# Fitting a minibinder to a DUF3127 domain

A protein surface that mixes charged and aromatic side chains poses an awkward problem. A partner must cover the nonpolar rings without stripping water from charges that it cannot compensate. The site considered here, on a DUF3127 domain-containing protein from Prevotellaceae, presented such a mixture, mostly on β-strands.

Target sequence: MIHIEGPIIKILPEKSGISQSGREWRERDVVIEHVTSLQYPKNIVVTFRGAQVDVVNQLGNGDAVGCDISIDTREWQGRWFNAVTGYNLMKLK

Starting minibinder, 92 residues: GGVRIKKRHRRIYARMARMLKALYEDPKAEKEFKRFLKEAKDELEVEAVWLEEDGILNFIVNGKELVIDLVEARGDAERAVLNIARIVEANQ

Co-folded model of the target and the binder:
Amino acid sequence: MIHIEGPIIKILPEKSGISQSGREWRERDVVIEHVTSLQYPKNIVVTFRGAQVDVVNQLGNGDAVGCDISIDTREWQGRWFNAVTGYNLMKLK
Amino acid sequence: GGVRIKKRHRRIYARMARMLKALYEDPKAEKEFKRFLKEAKDELEVEAVWLEEDGILNFIVNGKELVIDLVEARGDAERAVLNIARIVEANQ
Repeated sequence: MIHIEGPIIKILPEKSGISQSGREWRERDVVIEHVTSLQYPKNIVVTFRGAQVDVVNQLGNGDAVGCDISIDTREWQGRWFNAVTGYNLMKLK
Repeated sequence: GGVRIKKRHRRIYARMARMLKALYEDPKAEKEFKRFLKEAKDELEVEAVWLEEDGILNFIVNGKELVIDLVEARGDAERAVLNIARIVEANQ
């Protein structure tokens, strides 16, 4: 896994549903500025699932956070898609 | 045990398997597959069904979003549709 840190730019609405295995799931996407720069800031959208959503729900825009991310890639019909999943989310300071 | 598939739905699932097999074999079948999904929505009596650009097939059944990853089926259209049928029928 890769570790990232930075301020939360935006927290997207929580989503829930049922997976193809029949299990209920919850997720919430968070936009994190993981490279803070006056000239070239970089944002990443990280998906937090299950119990990590409860951690996200205690945070707000502008909070400095740290987490570990896993990047998974899938191919559909000749196109490649990356998914970024977050773990070990914590508020810094 | 398992989930019972409604008799009036069996024909649409069988057709879905043929359509999905064609899609796995040729990306050009995607437009026709999406048109079929509009018919499948009505025939399966579900609130919504759509295919995302990344191969995630979604259903809304009794207010619940059901998510099927067509990539996970590894091109086995019949297995994919059996999973779809089990999940859709179980949530109606």

All structures and effects on binding described here came from computation rather than experiment. Each variant was made from the working design, the best so far, and ranked against it.

## The second strand and the helices

The substitution I56R ranked far higher than the start. On the binder's second strand, isoleucine had rested against target R74. Arginine instead formed a salt bridge with target E27, which probably outweighed the cost of approaching the positive target residues R49 and R74. The pose also shifted: the binder's third strand gave up its backbone hydrogen bonds to target I18 and paired with target S16. This variant became the working design.

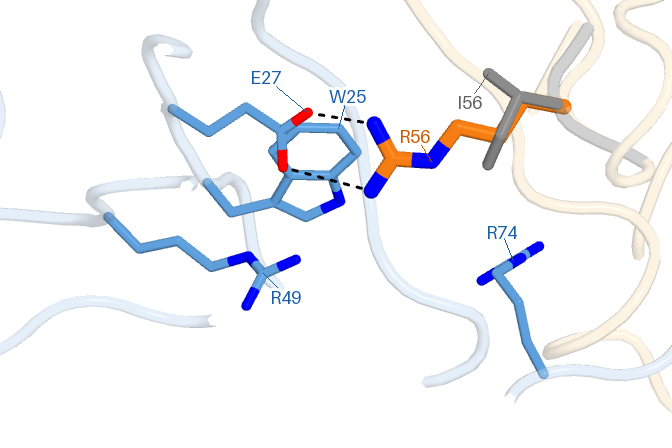
I56R near target W25, E27, R49 and R74, with the old binder laid onto the new pose (old side chain gray, new orange, target residues blue). The close-ups each come from a single predicted structure, whose polar contacts are dashed; the discussion ignores those that don't recur across predictions.

Combining L23P in the first helix with R86E in the third gave a variant that ranked far lower. Binder L23 had lain against target W76 and made a backbone hydrogen bond to target Q77. Proline, which tends to disrupt helices, kept neither contact. Binder R86 had only grazed target I18 and G22, and glutamate found no lasting partner. The visible loss was greater at position 23, but the two effects were not separated.

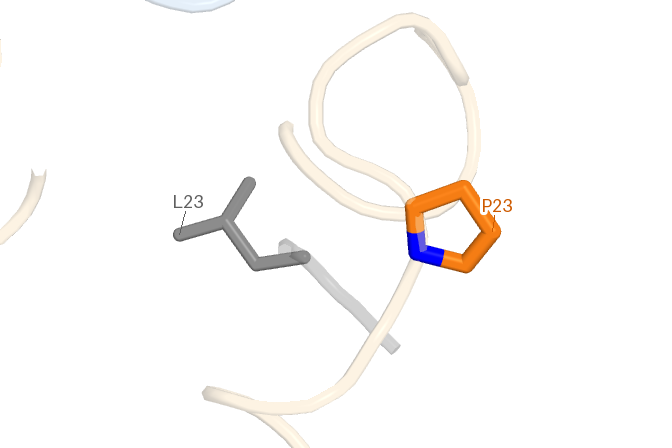
L23P, with the old binder laid onto the new pose and no target residue close enough to draw.

With L66F and D69T, both in the third strand, the design ranked far lower. Phenylalanine kept leucine's contact with target S16 and added target I18. Neutral threonine, however, could not replace the salt bridge from binder D69 to target R74, and binder V67 lost contact with target W25. These losses may have outweighed the added packing.

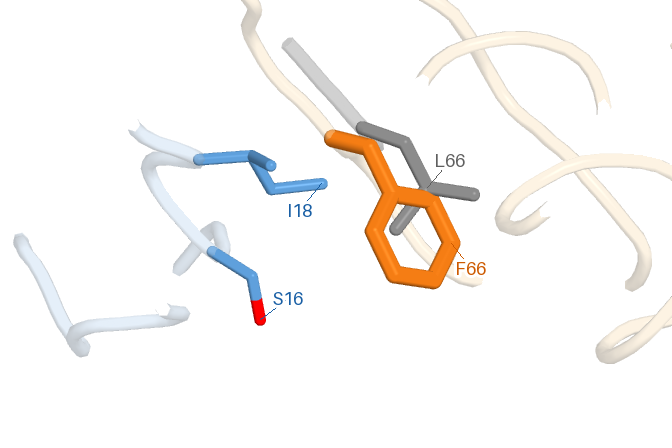
L66F beside target S16 and I18.

P27Q, in the second helix, ranked lower. Proline and glutamine both lay against target Q77, so the contacts did not explain the difference.

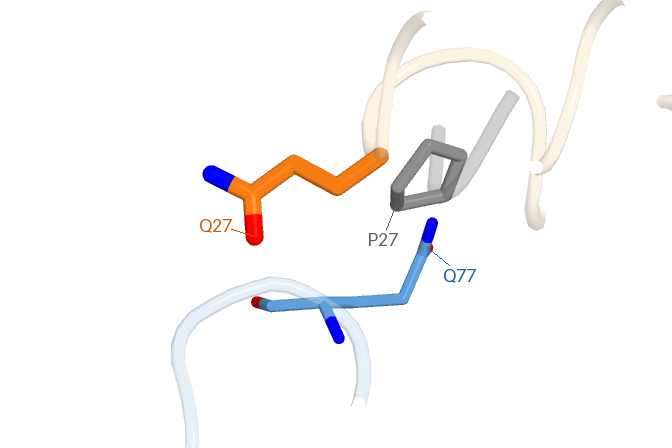
P27Q beside target Q77.

## The third strand and nearby loops

The variant carrying E65I and V71A ranked higher. On the third strand, isoleucine kept glutamate's contact with target K15 and its backbone hydrogen bond to target S16, and also reached the nonpolar ring of target P13. In the following loop, alanine retained valine's contact with target W76 but no longer touched target R74. Elsewhere, binder R56 was relieved of its close approaches to like charges, while binder E53 lost a salt bridge to target R79. Better packing and less repulsion could explain the gain, though neither substitution was tested alone. Both entered the working design.

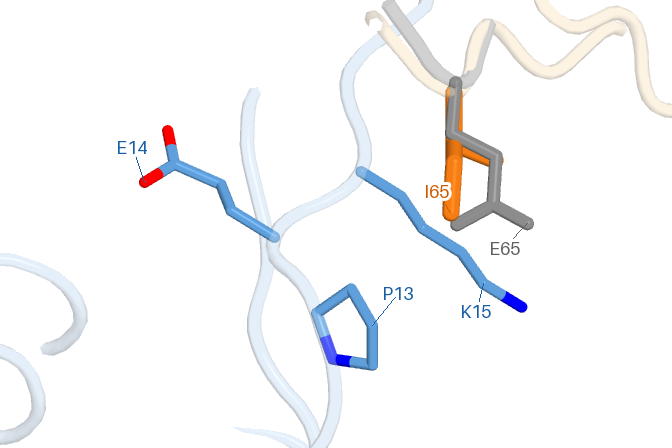
E65I beside target P13, E14 and K15.

Together, V67T and E72Q ranked far lower. Binder V67 had fitted against target K15 and W25 while its backbone paired with target S16, whereas threonine hydrogen-bonded to target R74 in a different pose. In the loop, binder E72 had touched target S19 and Q20 and bonded to the latter's backbone, but glutamine only brushed Q20. Because the whole binder had moved, the loss could not be assigned to either position.

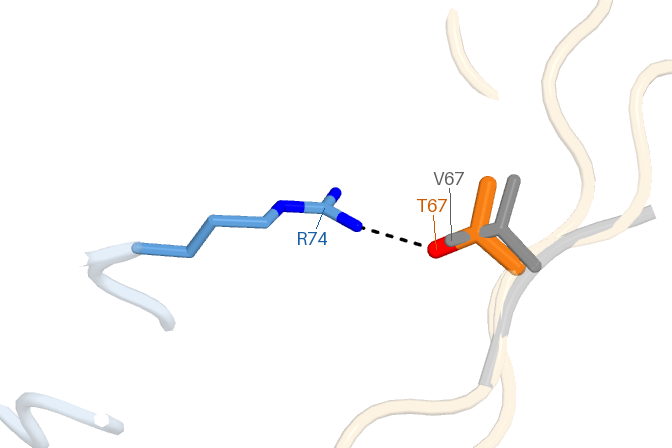
V67T with target R74, the old binder laid onto the new pose.

Shortening a first-strand side chain by E52D made the design rank far lower. Glutamate had made no persistent contact with the target, yet with aspartate no reliable complex was predicted. The contacts offered no explanation, although aspartate's poorer fit to β-strands might have unsettled the binder's fold.

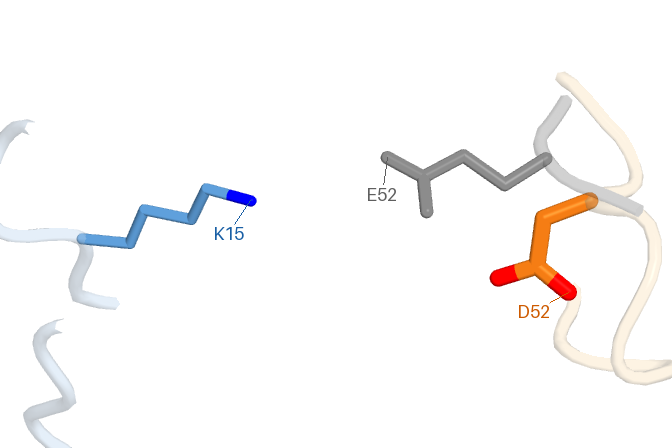
E52D with target K15.

V67G ranked lower than the working design. Glycine preserved the backbone hydrogen bond to target S16 but had no side chain to set against target K15 and W25. Binder R56 now touched that tryptophan, apparently without making up the loss. Valine therefore seemed to contribute through its packing, its preference for strands, or both.

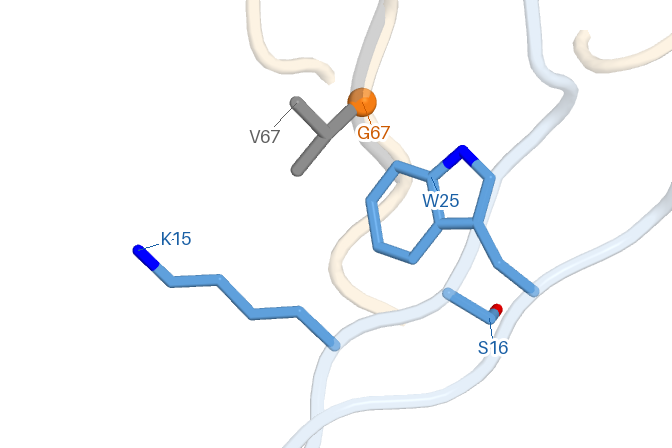
V67G near target K15, S16 and W25.

The loop substitutions L70Y and A73D, made together, ranked far lower. Tyrosine met target W76 as leucine had, and aspartate hydrogen-bonded to target Q20, which alanine had scarcely reached. Farther away, the salt bridges from binder R56 to target E27 and from binder E30 to target R79 disappeared, as did the contact of binder I65 with target P13. A local gain had apparently come at a larger cost elsewhere.

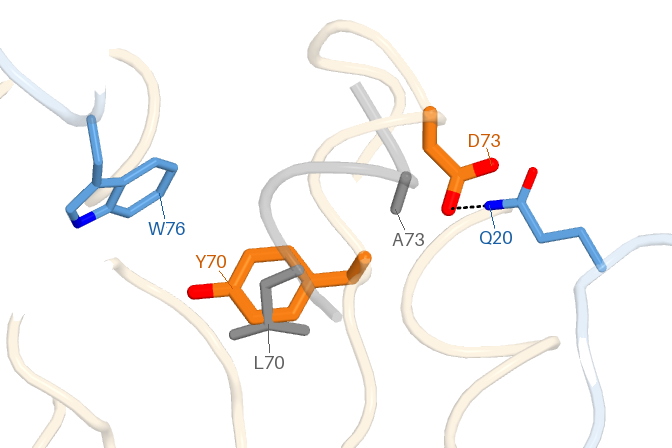
L70Y and A73D with target Q20 and W76.

## The third helix

N83I ranked far lower. Asparagine had only skimmed target I18, S19 and Q20, and the isoleucine variant could not be placed on the target with confidence. A branched, nonpolar side chain may have suited this edge of the interface poorly.

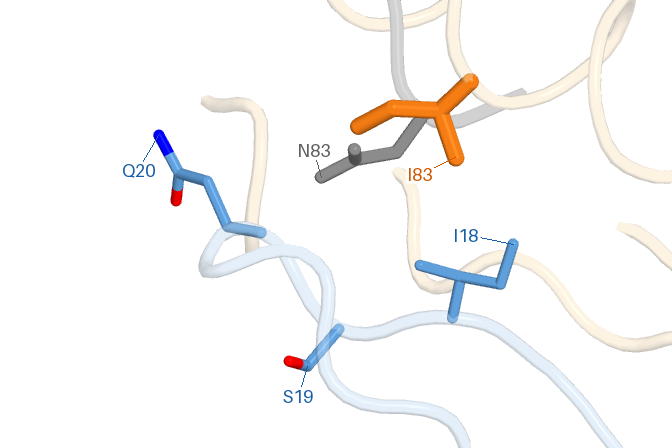
N83I near target I18, S19 and Q20.

At the same position, N83D also ranked far lower. Aspartate made only glancing contact with target Q20, but the pose shifted: the binder's third strand paired with target I18 again, and binder R56 and E30 lost their salt bridges. Since aspartate is close to asparagine in size, the two variants together suggested a preference for the neutral amide, which its sparse contacts did not explain.

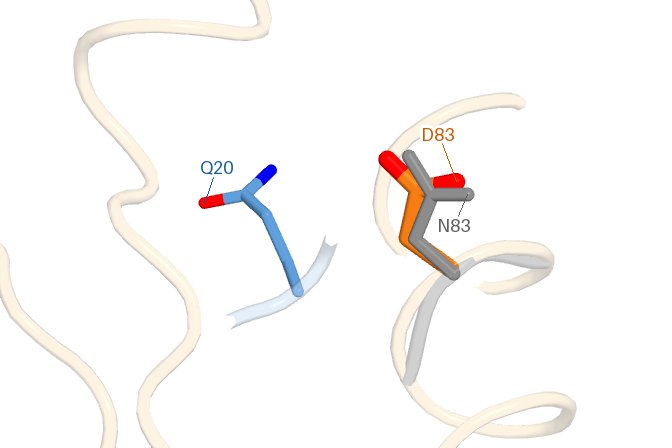
N83D with target Q20, the old binder laid onto the new pose.

## The acidic loop and the strand edge

E53G left the ranking about the same. In the loop before the binder's second strand, glutamate had leaned on target F81 and made a backbone hydrogen bond to target R79. Glycine made only faint contact with these residues and target W76, so the original interactions probably contributed little.

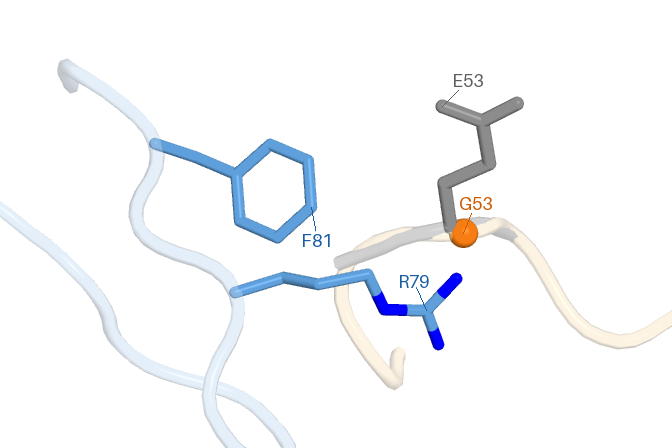
E53G beside target R79 and F81.

The I65Y variant ranked about level with the working design. Like isoleucine, tyrosine covered target P13 and K15 and paired through its backbone with target S16. Target R79 exchanged one salt-bridge partner, binder E30, for another, binder E53. Either an aliphatic or an aromatic side chain seemed able to supply the packing.

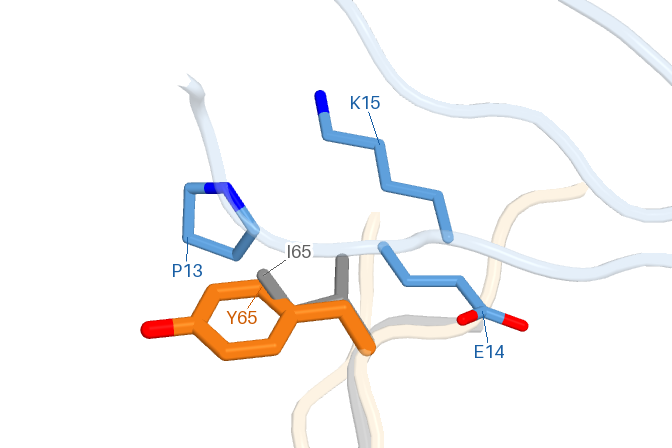
I65Y beside target P13, E14 and K15.

When E53D was paired with L66F, the design ranked far lower. Aspartate kept glutamate's interactions with target R79 and F81, and phenylalanine pressed on target S16, which leucine had hardly touched. Nothing in these contacts accounted for the drop. L66F had now appeared in two variants that ranked far lower, which cast suspicion on it without isolating its effect.

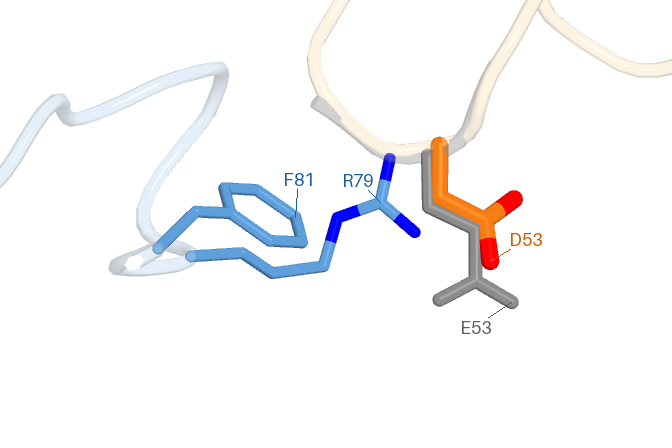
E53D beside target R79 and F81.

The single substitution L66K ranked far lower. Leucine's contact with target S16 had been marginal, yet lysine left the complex without a dependable predicted arrangement. Leucine may have served mainly to support the binder's own structure, a role that could suit neither a charge nor a bulky ring.

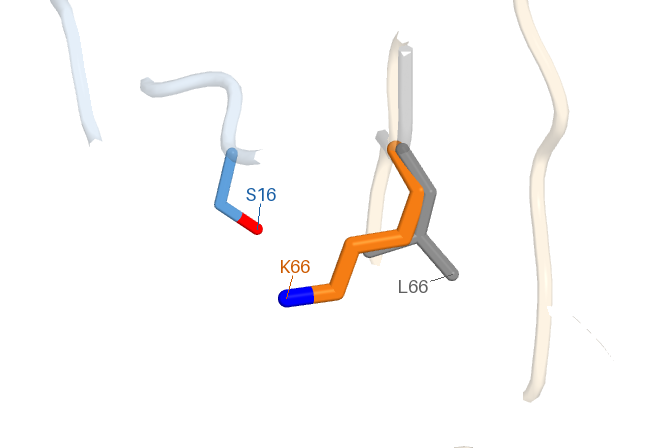
L66K with target S16, the variant laid onto the earlier design's pose.

With E53Y, the ranking was essentially unchanged. Tyrosine kept the backbone hydrogen bond to target R79 and the contact with target F81, and also lay against that arginine. Meanwhile, binder R56 again approached target R49 and R74. As with glycine, the result suggested that binder position 53 did not need a negative charge.

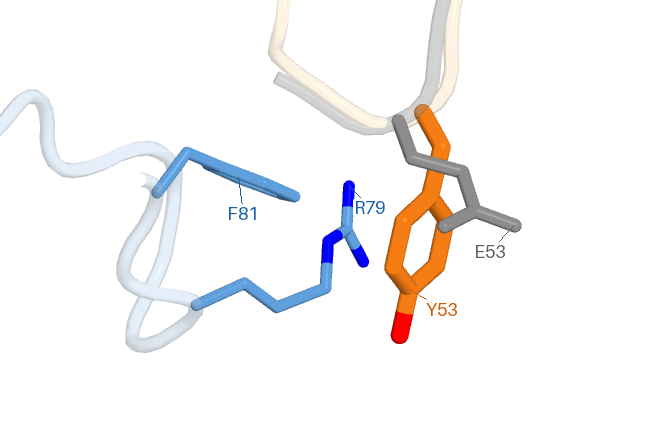
E53Y beside target R79 and F81.

## The interface as a whole

The best design overall carried I56R, E65I and V71A. It ranked far higher than the start, and its interface was predicted with confidence.

Final sequence: GGVRIKKRHRRIYARMARMLKALYEDPKAEKEFKRFLKEAKDELEVEAVWLEEDGRLNFIVNGKILVIDLAEARGDAERAVLNIARIVEANQ

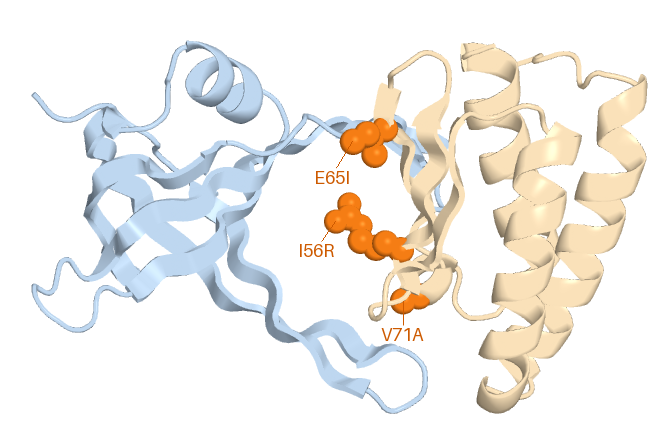
The final complex, with the target pale blue, the binder pale orange and the side chains that differ from the start as orange spheres.

The predictions favored a binder that answered the target's charges. Arginine at binder position 56, paired with target E27, gave the clearest gain. Binder D54 and D69 complemented target R74, and binder E30 complemented target R79. The favored pose joined the binder's third strand to the backbone of target S16, with isoleucine or tyrosine at binder position 65 over target P13 and K15, and valine at binder position 67 against target K15 and W25. Binder L23, Y24, L70 and A71 supplied a largely nonpolar surface for target W76, while binder P27 met target Q77 and binder E72 engaged target Q20. Several of these roles rested on modelled contacts or paired substitutions alone.

Binder position 53 tolerated both glycine and tyrosine, but sparse contact was no sign that a position was free to change: the predictions favored keeping binder E52, L66 and N83. They also argued against removing the side chain of binder V67, replacing binder P27 with glutamine, or accepting a new local contact at the expense of the salt bridges to target E27 and R74.